# Editing a minibinder against an N-acetyltransferase domain

The target was an N-acetyltransferase domain-containing protein from Actinomycetes.

Target sequence: MSAMTWTVAPEPYDSPVAAALWRAYYTEVSDRWYLLHERRRTDPDELEREIAAHSGSELAPPTGQLLVARHEGEPAGCAGVRLLDATTAELTRVFVREELRGRGAAPLLVHAAEDAARALGAHQIILDTRSDLIEARTLYARLGYQEGEPHNDDTYADHWYRKTLTGPAAPPPGGAAPGPSRRVRR

Starting binder: NLEEELELAKNVIALLKQMIKEAEQLFKEGEDTELVREAYEKNKKKLKELEEHKEKLEKKIKENQ

Folding the sequences together gives this model.
């Protein structure tokens, strides 16, 4: 029981840890899109431009938060949340490094992001994702998200999910900084 | 042109193997859903077809050497 070594805590969006996770996340989802649709990996110059263009400053107090999961002290994944309005938060950039998947980190990250959304005043959390991201779609269904109508017109979104946030708001883990994660583009 | 075609096939094969591994991990976690099964079966079929295509390309390249 106490041998579990996962922690989830706020992280500044512009920290070296946040930047490395953002790069790993974006590279993976962008390469996957290009491989599926164009049978190539992402052009390196495009990859660098897109990584740099998405600072994630929206994932910072007072209207957002980036969270990082650590396994035995090592950064392993992230999730970002931001308010879209007074009642609705957007969950974005849920990522766990491939070698650490299947060990419970993703539910912990989503749970922490939901708590942060409640602390920000939201009572609904929404997200979008792609058809090919089966792990993500399975996770959200298991965690009680329901697929519904599009809340945006993002070219790369195929599925839109939402969940009503009930119960008392827990304080977010310490202060937070924005993450780079707005949406997967590609 | 044959070499380029072979490289493209290898890239997609690698991704299909990754997606199959994702589904297999979800099965281990007890996520035995229609979504996961459909993705798994579709990707296994496509992988088999593409591995056969890759073997044909390799044979053609060897014949041209």
């Amino acid at each position: 029981m106490s041998a579990m070594t996962w922690t989830v805590a706020p992280e500044p969006y512009d920290s070296p840890v946040a930047a490395a996770l953002w790069r790993a996340y974006y590279t993976e989802v962008s390469d996957r899109w290009y491989l599926l649709h164009e049978r190539r990996r992402t052009d390196p110059d495009e990859l660098e431009r897109e990584i740099a263009a998405h600072s994630g400053s929206e994932l910072a107090p007072p209207t957002g938060q980036l969270l990082v999961a650590r396994h035995e002290g090592e950064p392993a994944g992230c999730a970002g949340v931001r308010l879209l309005d007074a009642t609705t938060a957007e969950l974005t950039r849920v990522f766990v490094r491939e070698e650490l998947r299947g060990r419970g980190a993703a539910p912990l990250l989503v749970h922490a992001a939901e708590d942060a959304a409640r602390a920000l005043g939201a009572h609904q959390i929404i997200l979008d994702t792609r058809s090919d991201l089966i792990e993500a779609r399975t996770l959200y269904a298991r965690l009680g998200y329901q697929e519904g109508e599009p809340h945006n017109d993002d070219t790369y979104a195929d599925h839109w999910y939402r969940k009503t946030l009930t119960g008392p708001a827990a304080p977010p883990p310490g202060g937070a900084a924005p993450g780079p994660s707005r949406r997967v583009r590609r | 042109n044959l070499e380029e075609e072979l490289e493209l096939a290898k890239n997609v094969i690698a991704l299909l193997k990754q997606m199959i591994k994702e589904a297999e991990q979800l099965f281990k976690e007890g996520e035995d859903t229609e979504l996961v099964r459909e993705a798994y079966e579709k990707n296994k079929k496509k992988l088999k077809e593409l591995e056969e295509h890759k073997e044909k390309l390799e044979k053609k390249i060897k014949e041209n050497q």

Nobody measured binding here, and every structure and outcome we will discuss is a computer prediction.

## The two helices and the target's R32, L35 and I134

The first variant combined N11D and A39Y. On the binder's first helix, N11 only grazed the target's L35, while on the second, A39 rested against the target's I134. The modelled interface improved, and this became the running best. D11 formed a salt bridge with target R41 and leaned on target L35. Y39 lay against the target's D132 and I134, hydrogen bonding to its R32 and the D132 backbone. Either the new charge pair or the ring's longer reach could explain the gain.

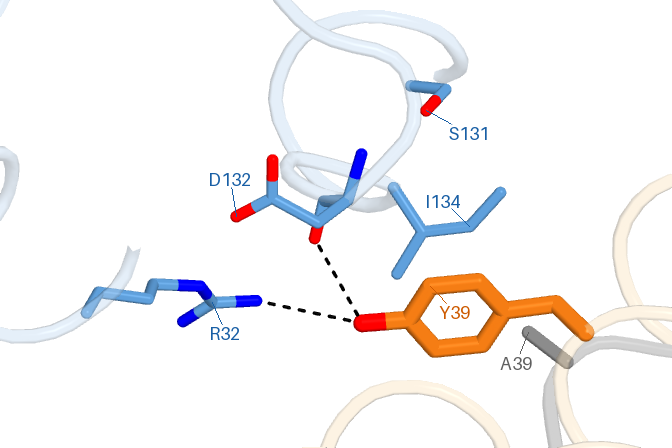
A39Y beside target R32, S131, D132 and I134, with the old side chain gray, the new one orange and target residues blue. The close-ups each come from a single predicted structure, whose polar contacts are dashed; a bond that most other predictions lack is treated as absent in the text.

Next came L15P and L35E. The binder's L15 sat against target R32, L35 and L36, and its own L35 against target I134 and R137. The modelled interface deteriorated, so neither edit stayed. E35 paired with target R137, but P15 kept only target L35, and Y39 lost its hydrogen bond to target R32. Proline disrupts helices, which made it a reasonable suspect.

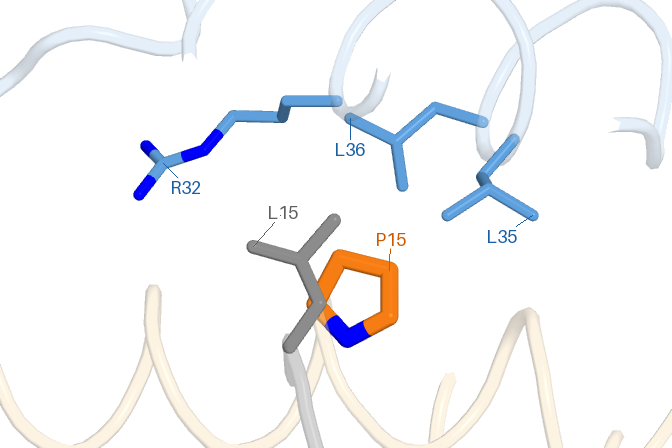
L15P beside target R32, L35 and L36.

What about Q18L with K46R? Q18 skimmed the target's E28, R32, E98 and R101, and K46 had no regular partner. The modelled interface was essentially unchanged, and the running best stood. L18 brushed target E98 and R46 brushed target L36, so both were probably too peripheral to matter much.

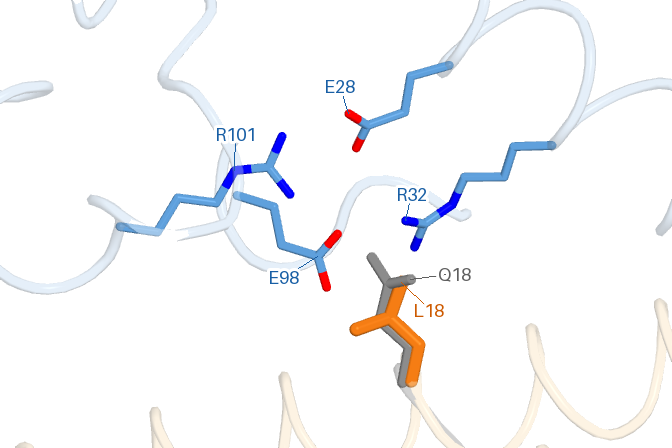
Q18L near target E28, R32, E98 and R101.

Now consider D11E and L15I. D11 touched the target's L35 and R41, and L15 its R32, L35 and L36. This pair made the modelled interface deteriorate and was dropped. Both new residues kept the same partners, so the contacts offered no explanation. Perhaps isoleucine, which branches right beside the backbone, suited the helix less well.

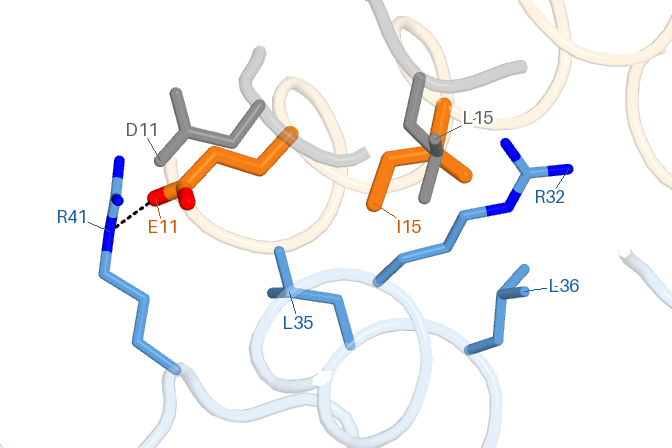
L15I and D11E with target R32, L35, L36 and R41.

D11E appeared again, now with F27M. While D11 met target R41 and L35, F27 had no lasting contact with the target. The modelled interface held level, and the edits were not kept. E11 preserved the salt bridge but left target L35, and M27 stayed clear. Either acid seemed acceptable, which pointed toward L15I as the previous variant's problem.

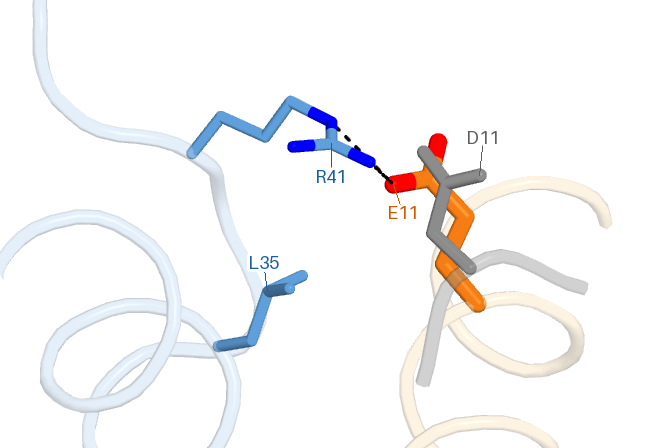
D11E beside target L35 and R41.

## The nonpolar patches at target I134 and L36

Let's turn to L26M and V36W. Both original residues touched the target's I134, and L26 also reached its T138. The modelled interface deteriorated sharply, and the pair was discarded. The binder could no longer be placed reliably, leaving no contacts to interpret. Tryptophan may have been too bulky for a space that held valine.

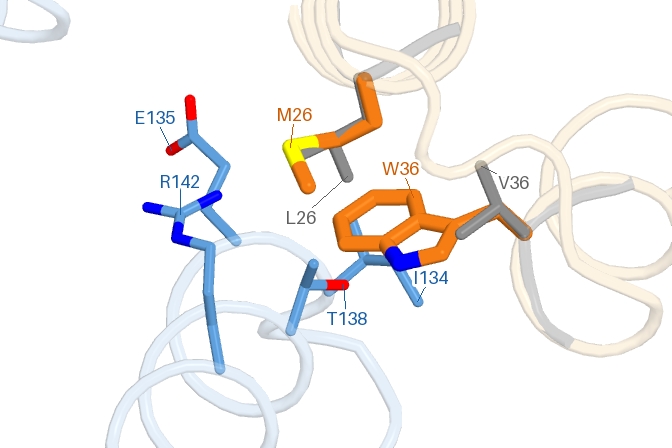
V36W and L26M, laid onto the earlier design's pose, with target I134, E135, T138 and R142.

Another variant joined L15V to E31R. L15 covered target R32, L35 and L36, while E31, in the binder's loop, touched target T138 and formed a salt bridge with target R142. A large deterioration of the modelled interface ruled it out, and its binding position was uncertain. Arginine would plausibly repel R142, while valine offered less reach and less helical preference than leucine.

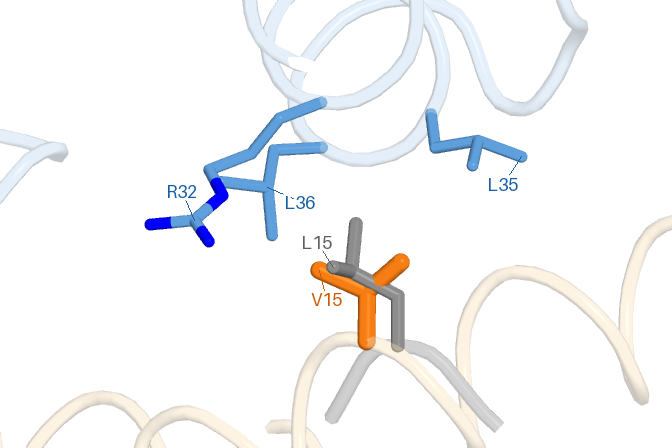
L15V beside target R32, L35 and L36.

Then two binder valines grew, through V12F and V36I. V12 had rested on target L35, and V36 on target I134. The modelled interface deteriorated badly, so the valines stayed. F12 spread across the target's L35, L36 and R39, and I36 still met I134. Those contacts did not explain the loss, though crowding at either site was possible. Notice that touching more of the target was no guarantee of progress.

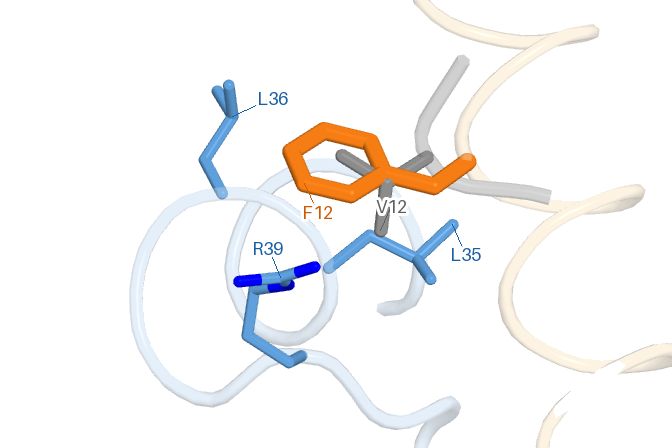
V12F beside target L35, L36 and R39.

E22T and V36E moved a negative charge between the helices. E22 had a salt bridge to target R32 but also lay against the like-charged target E135, and V36 touched target I134. Here the modelled interface deteriorated, and the running best remained. T22 met I134 and E36 paired with target R137. Among other shifts, L15 lost target L35 and L26 lost target I134. The new salt bridge apparently could not repay what was given up.

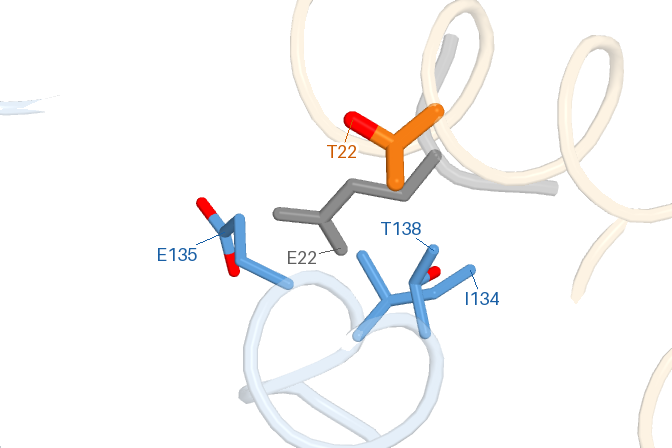
E22T with target I134, E135 and T138, the old binder laid onto the new pose.

Take M19N with L35W. M19 lay against the target's R32 and L36, and the binder's L35 against target I134 and R137. The result was a steep deterioration in the modelled interface, and neither edit survived. No dependable arrangement of the complex emerged. Asparagine may have removed useful nonpolar contact, or tryptophan may have been hard to accommodate.

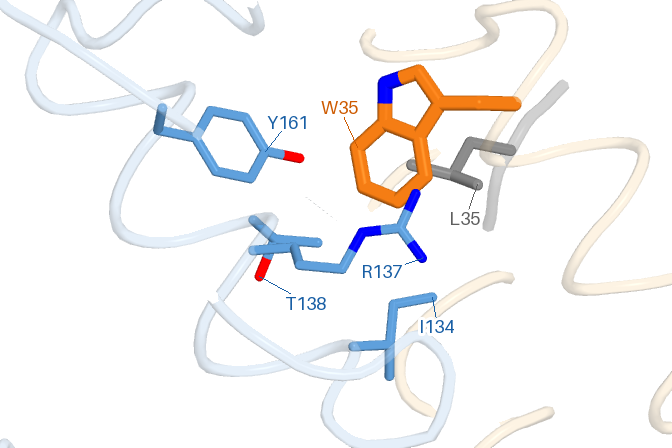
Binder edit L35W near target I134, R137, T138 and Y161.

M19W was paired with Y39K. M19 touched target R32 and L36, while Y39 covered target D132 and I134 and hydrogen bonded to R32 and the D132 backbone. The modelled interface deteriorated severely, and the variant was set aside without a trustworthy placement. Lysine would have replaced the ring with a positive charge near target arginines, although the bulk of W19 could also have been responsible.

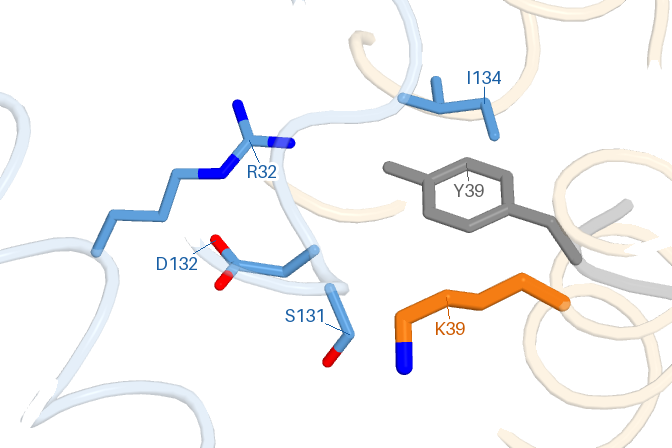
Y39K, laid onto the earlier design's pose, with target R32, S131, D132 and I134.

Toward opposite ends of the first helix came L8F and L26A. L8 touched target R40, and L26 touched target I134 and T138. These edits were rejected when the modelled interface deteriorated greatly. The prediction could not settle where the binder sat. Alanine may have left I134 poorly covered, but its effect could not be separated from the phenylalanine's.

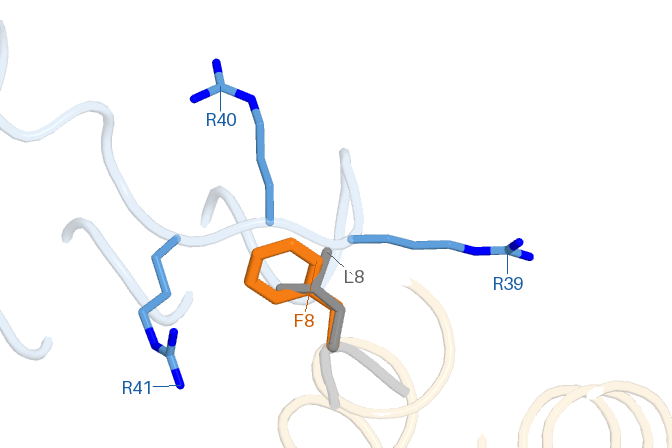
L8F near target R39, R40 and R41.

## The rim at target R137 and R39

K46R returned, this time with L35N. K46 had no consistent partner, and the binder's L35 lay against target I134 and R137. The modelled interface improved, giving a new running best. N35 only skimmed those two residues, and R46 grazed target L36. Elsewhere V12 gained target R39 and D11 left target L35, but both shifts had accompanied the earlier K46R variant without benefit. That hinted at L35N, perhaps because a small polar residue suited this edge, though the contacts gave no clear reason.

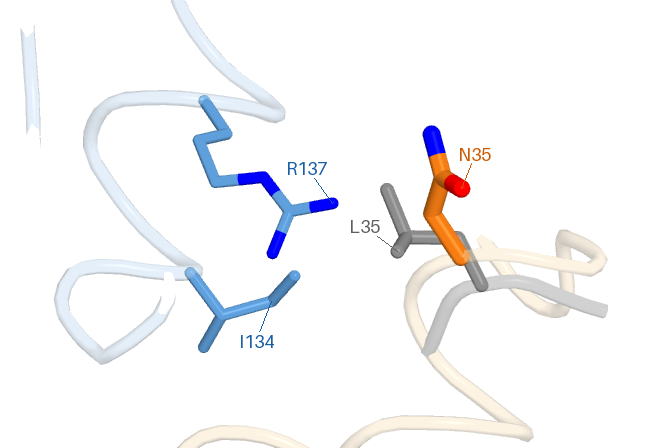
Binder edit L35N beside target I134 and R137.

H53E came alone, at a second-helix position where histidine made no sustained contact with the target. With it the modelled interface improved, and the edit was carried forward. E53 formed a salt bridge with the target's R39, and L26 picked up target E135. Here we can credit a single edit, most likely because it gave an arginine in a target loop an oppositely charged partner.

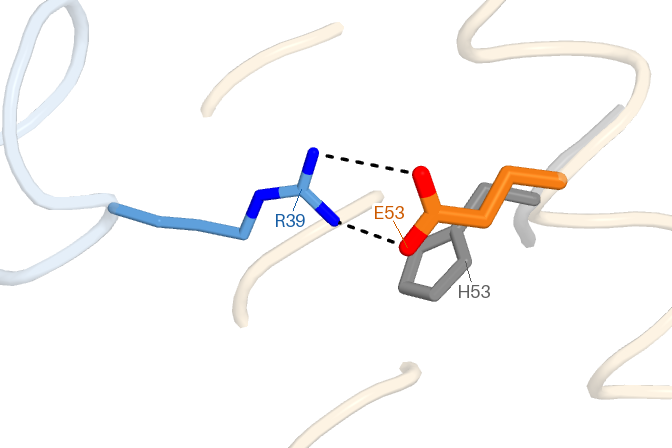
H53E beside target R39.

Next were L8K and E29D. By now L8 rested on target R39, while E29 had no regular partner. An improvement in the modelled interface brought both into the running best. K8 hardly reached R39, and D29 remained unengaged, so no new contact accounted for it. Position 8 may simply have been exposed enough to favor a polar side chain.

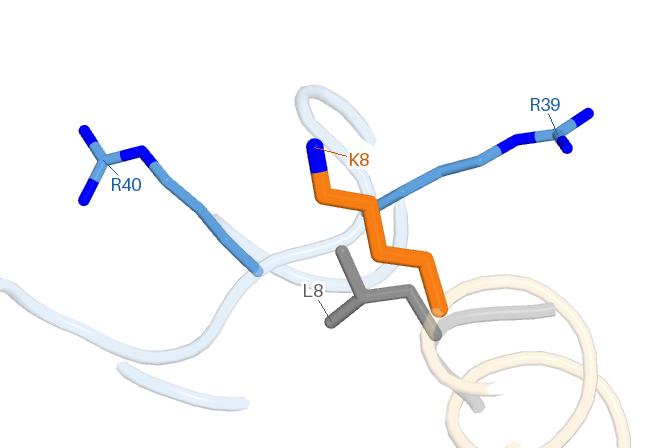
L8K near target R39 and R40.

## The central face and the end of the first helix

Now take D11Q with L15E. D11 held its salt bridge to target R41, and L15 still met target R32, L35 and L36. The modelled interface came out about the same, so the running best was retained. Q11 lost the bridge, but E15 made one with target R32 while still lying against target L35, and M19 gained contact with R32. Gains may have offset losses. Like leucine, and unlike the other replacements at position 15, glutamate also sits comfortably in a helix.

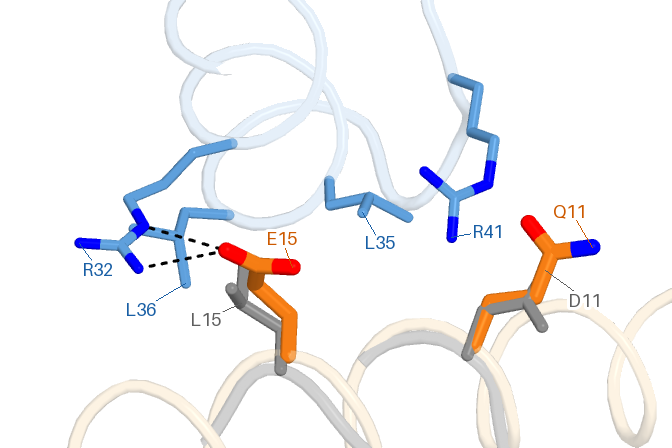
L15E and D11Q with target R32, L35, L36 and R41.

Y39N and E53W both altered the second helix. At this stage Y39 touched target D132 and I134 and hydrogen bonded to the D132 backbone, while E53 paired with target R39. The modelled interface deteriorated heavily, and both edits were dropped. N39 retained only I134, and W53 found no stable partner. Losing two polar anchors together probably explained the size of the fall.

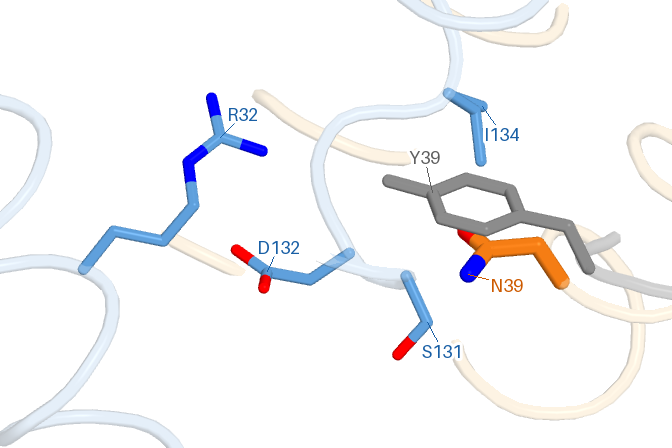
Y39N beside target R32, S131, D132 and I134.

D29W changed just one residue, near the end of the first helix, where aspartate had no persistent target contact. It left the modelled interface much as it was and was not adopted. W29 reached the target's G102, but this outlying contact apparently added little.

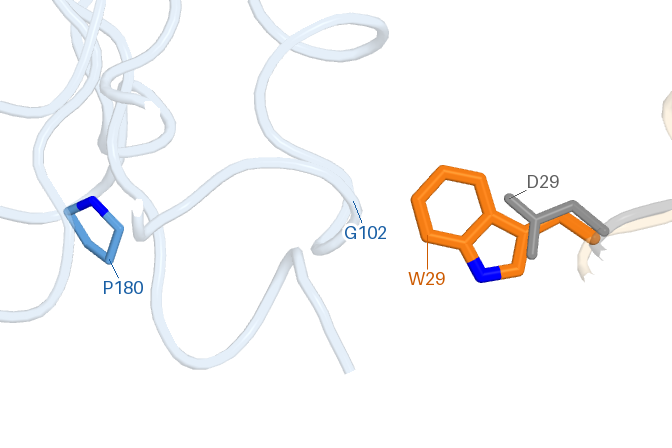
D29W near target G102 and P180.

## The whole interface

The best design overall was the one that emerged from L8K and E29D, and it also carried N11D, L35N, A39Y, K46R and H53E. Its modelled interface was greatly improved over the start and was predicted with confidence.

Final binder: NLEEELEKAKDVIALLKQMIKEAEQLFKDGEDTENVREYYEKNKKRLKELEEEKEKLEKKIKENQ

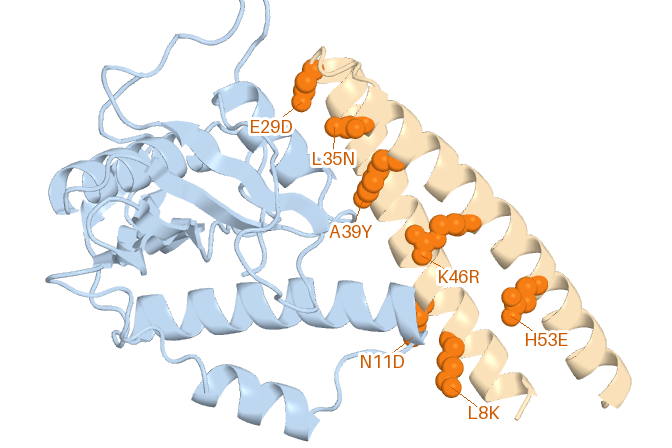
The final complex, with the target pale blue, the binder pale orange and side chains that differ from the start as orange spheres.

So what did this target want? The predictions favored moderately sized nonpolar side chains on two patches: binder V12, L15 and M19 around target L35 and L36, and binder L26 and V36 around target I134. Beside them they favored tyrosine at binder position 39, where it could both cover I134 and hydrogen bond to the target's D132 backbone. Around that core they favored acids facing arginines, with binder D11, E22, E31 and E53 meeting target R41, R32, R142 and R39, respectively. Of these, only E53 was tested alone. Polar residues did well at binder positions 8 and 35, despite making little contact.

The predictions disfavored variants with proline, isoleucine or valine at binder position 15, larger residues at 12 or 36, or positive charges at 31 or 39, as well as those that replaced M19 or L26. Each of those edits came with a partner, so take them as cautions more than rules.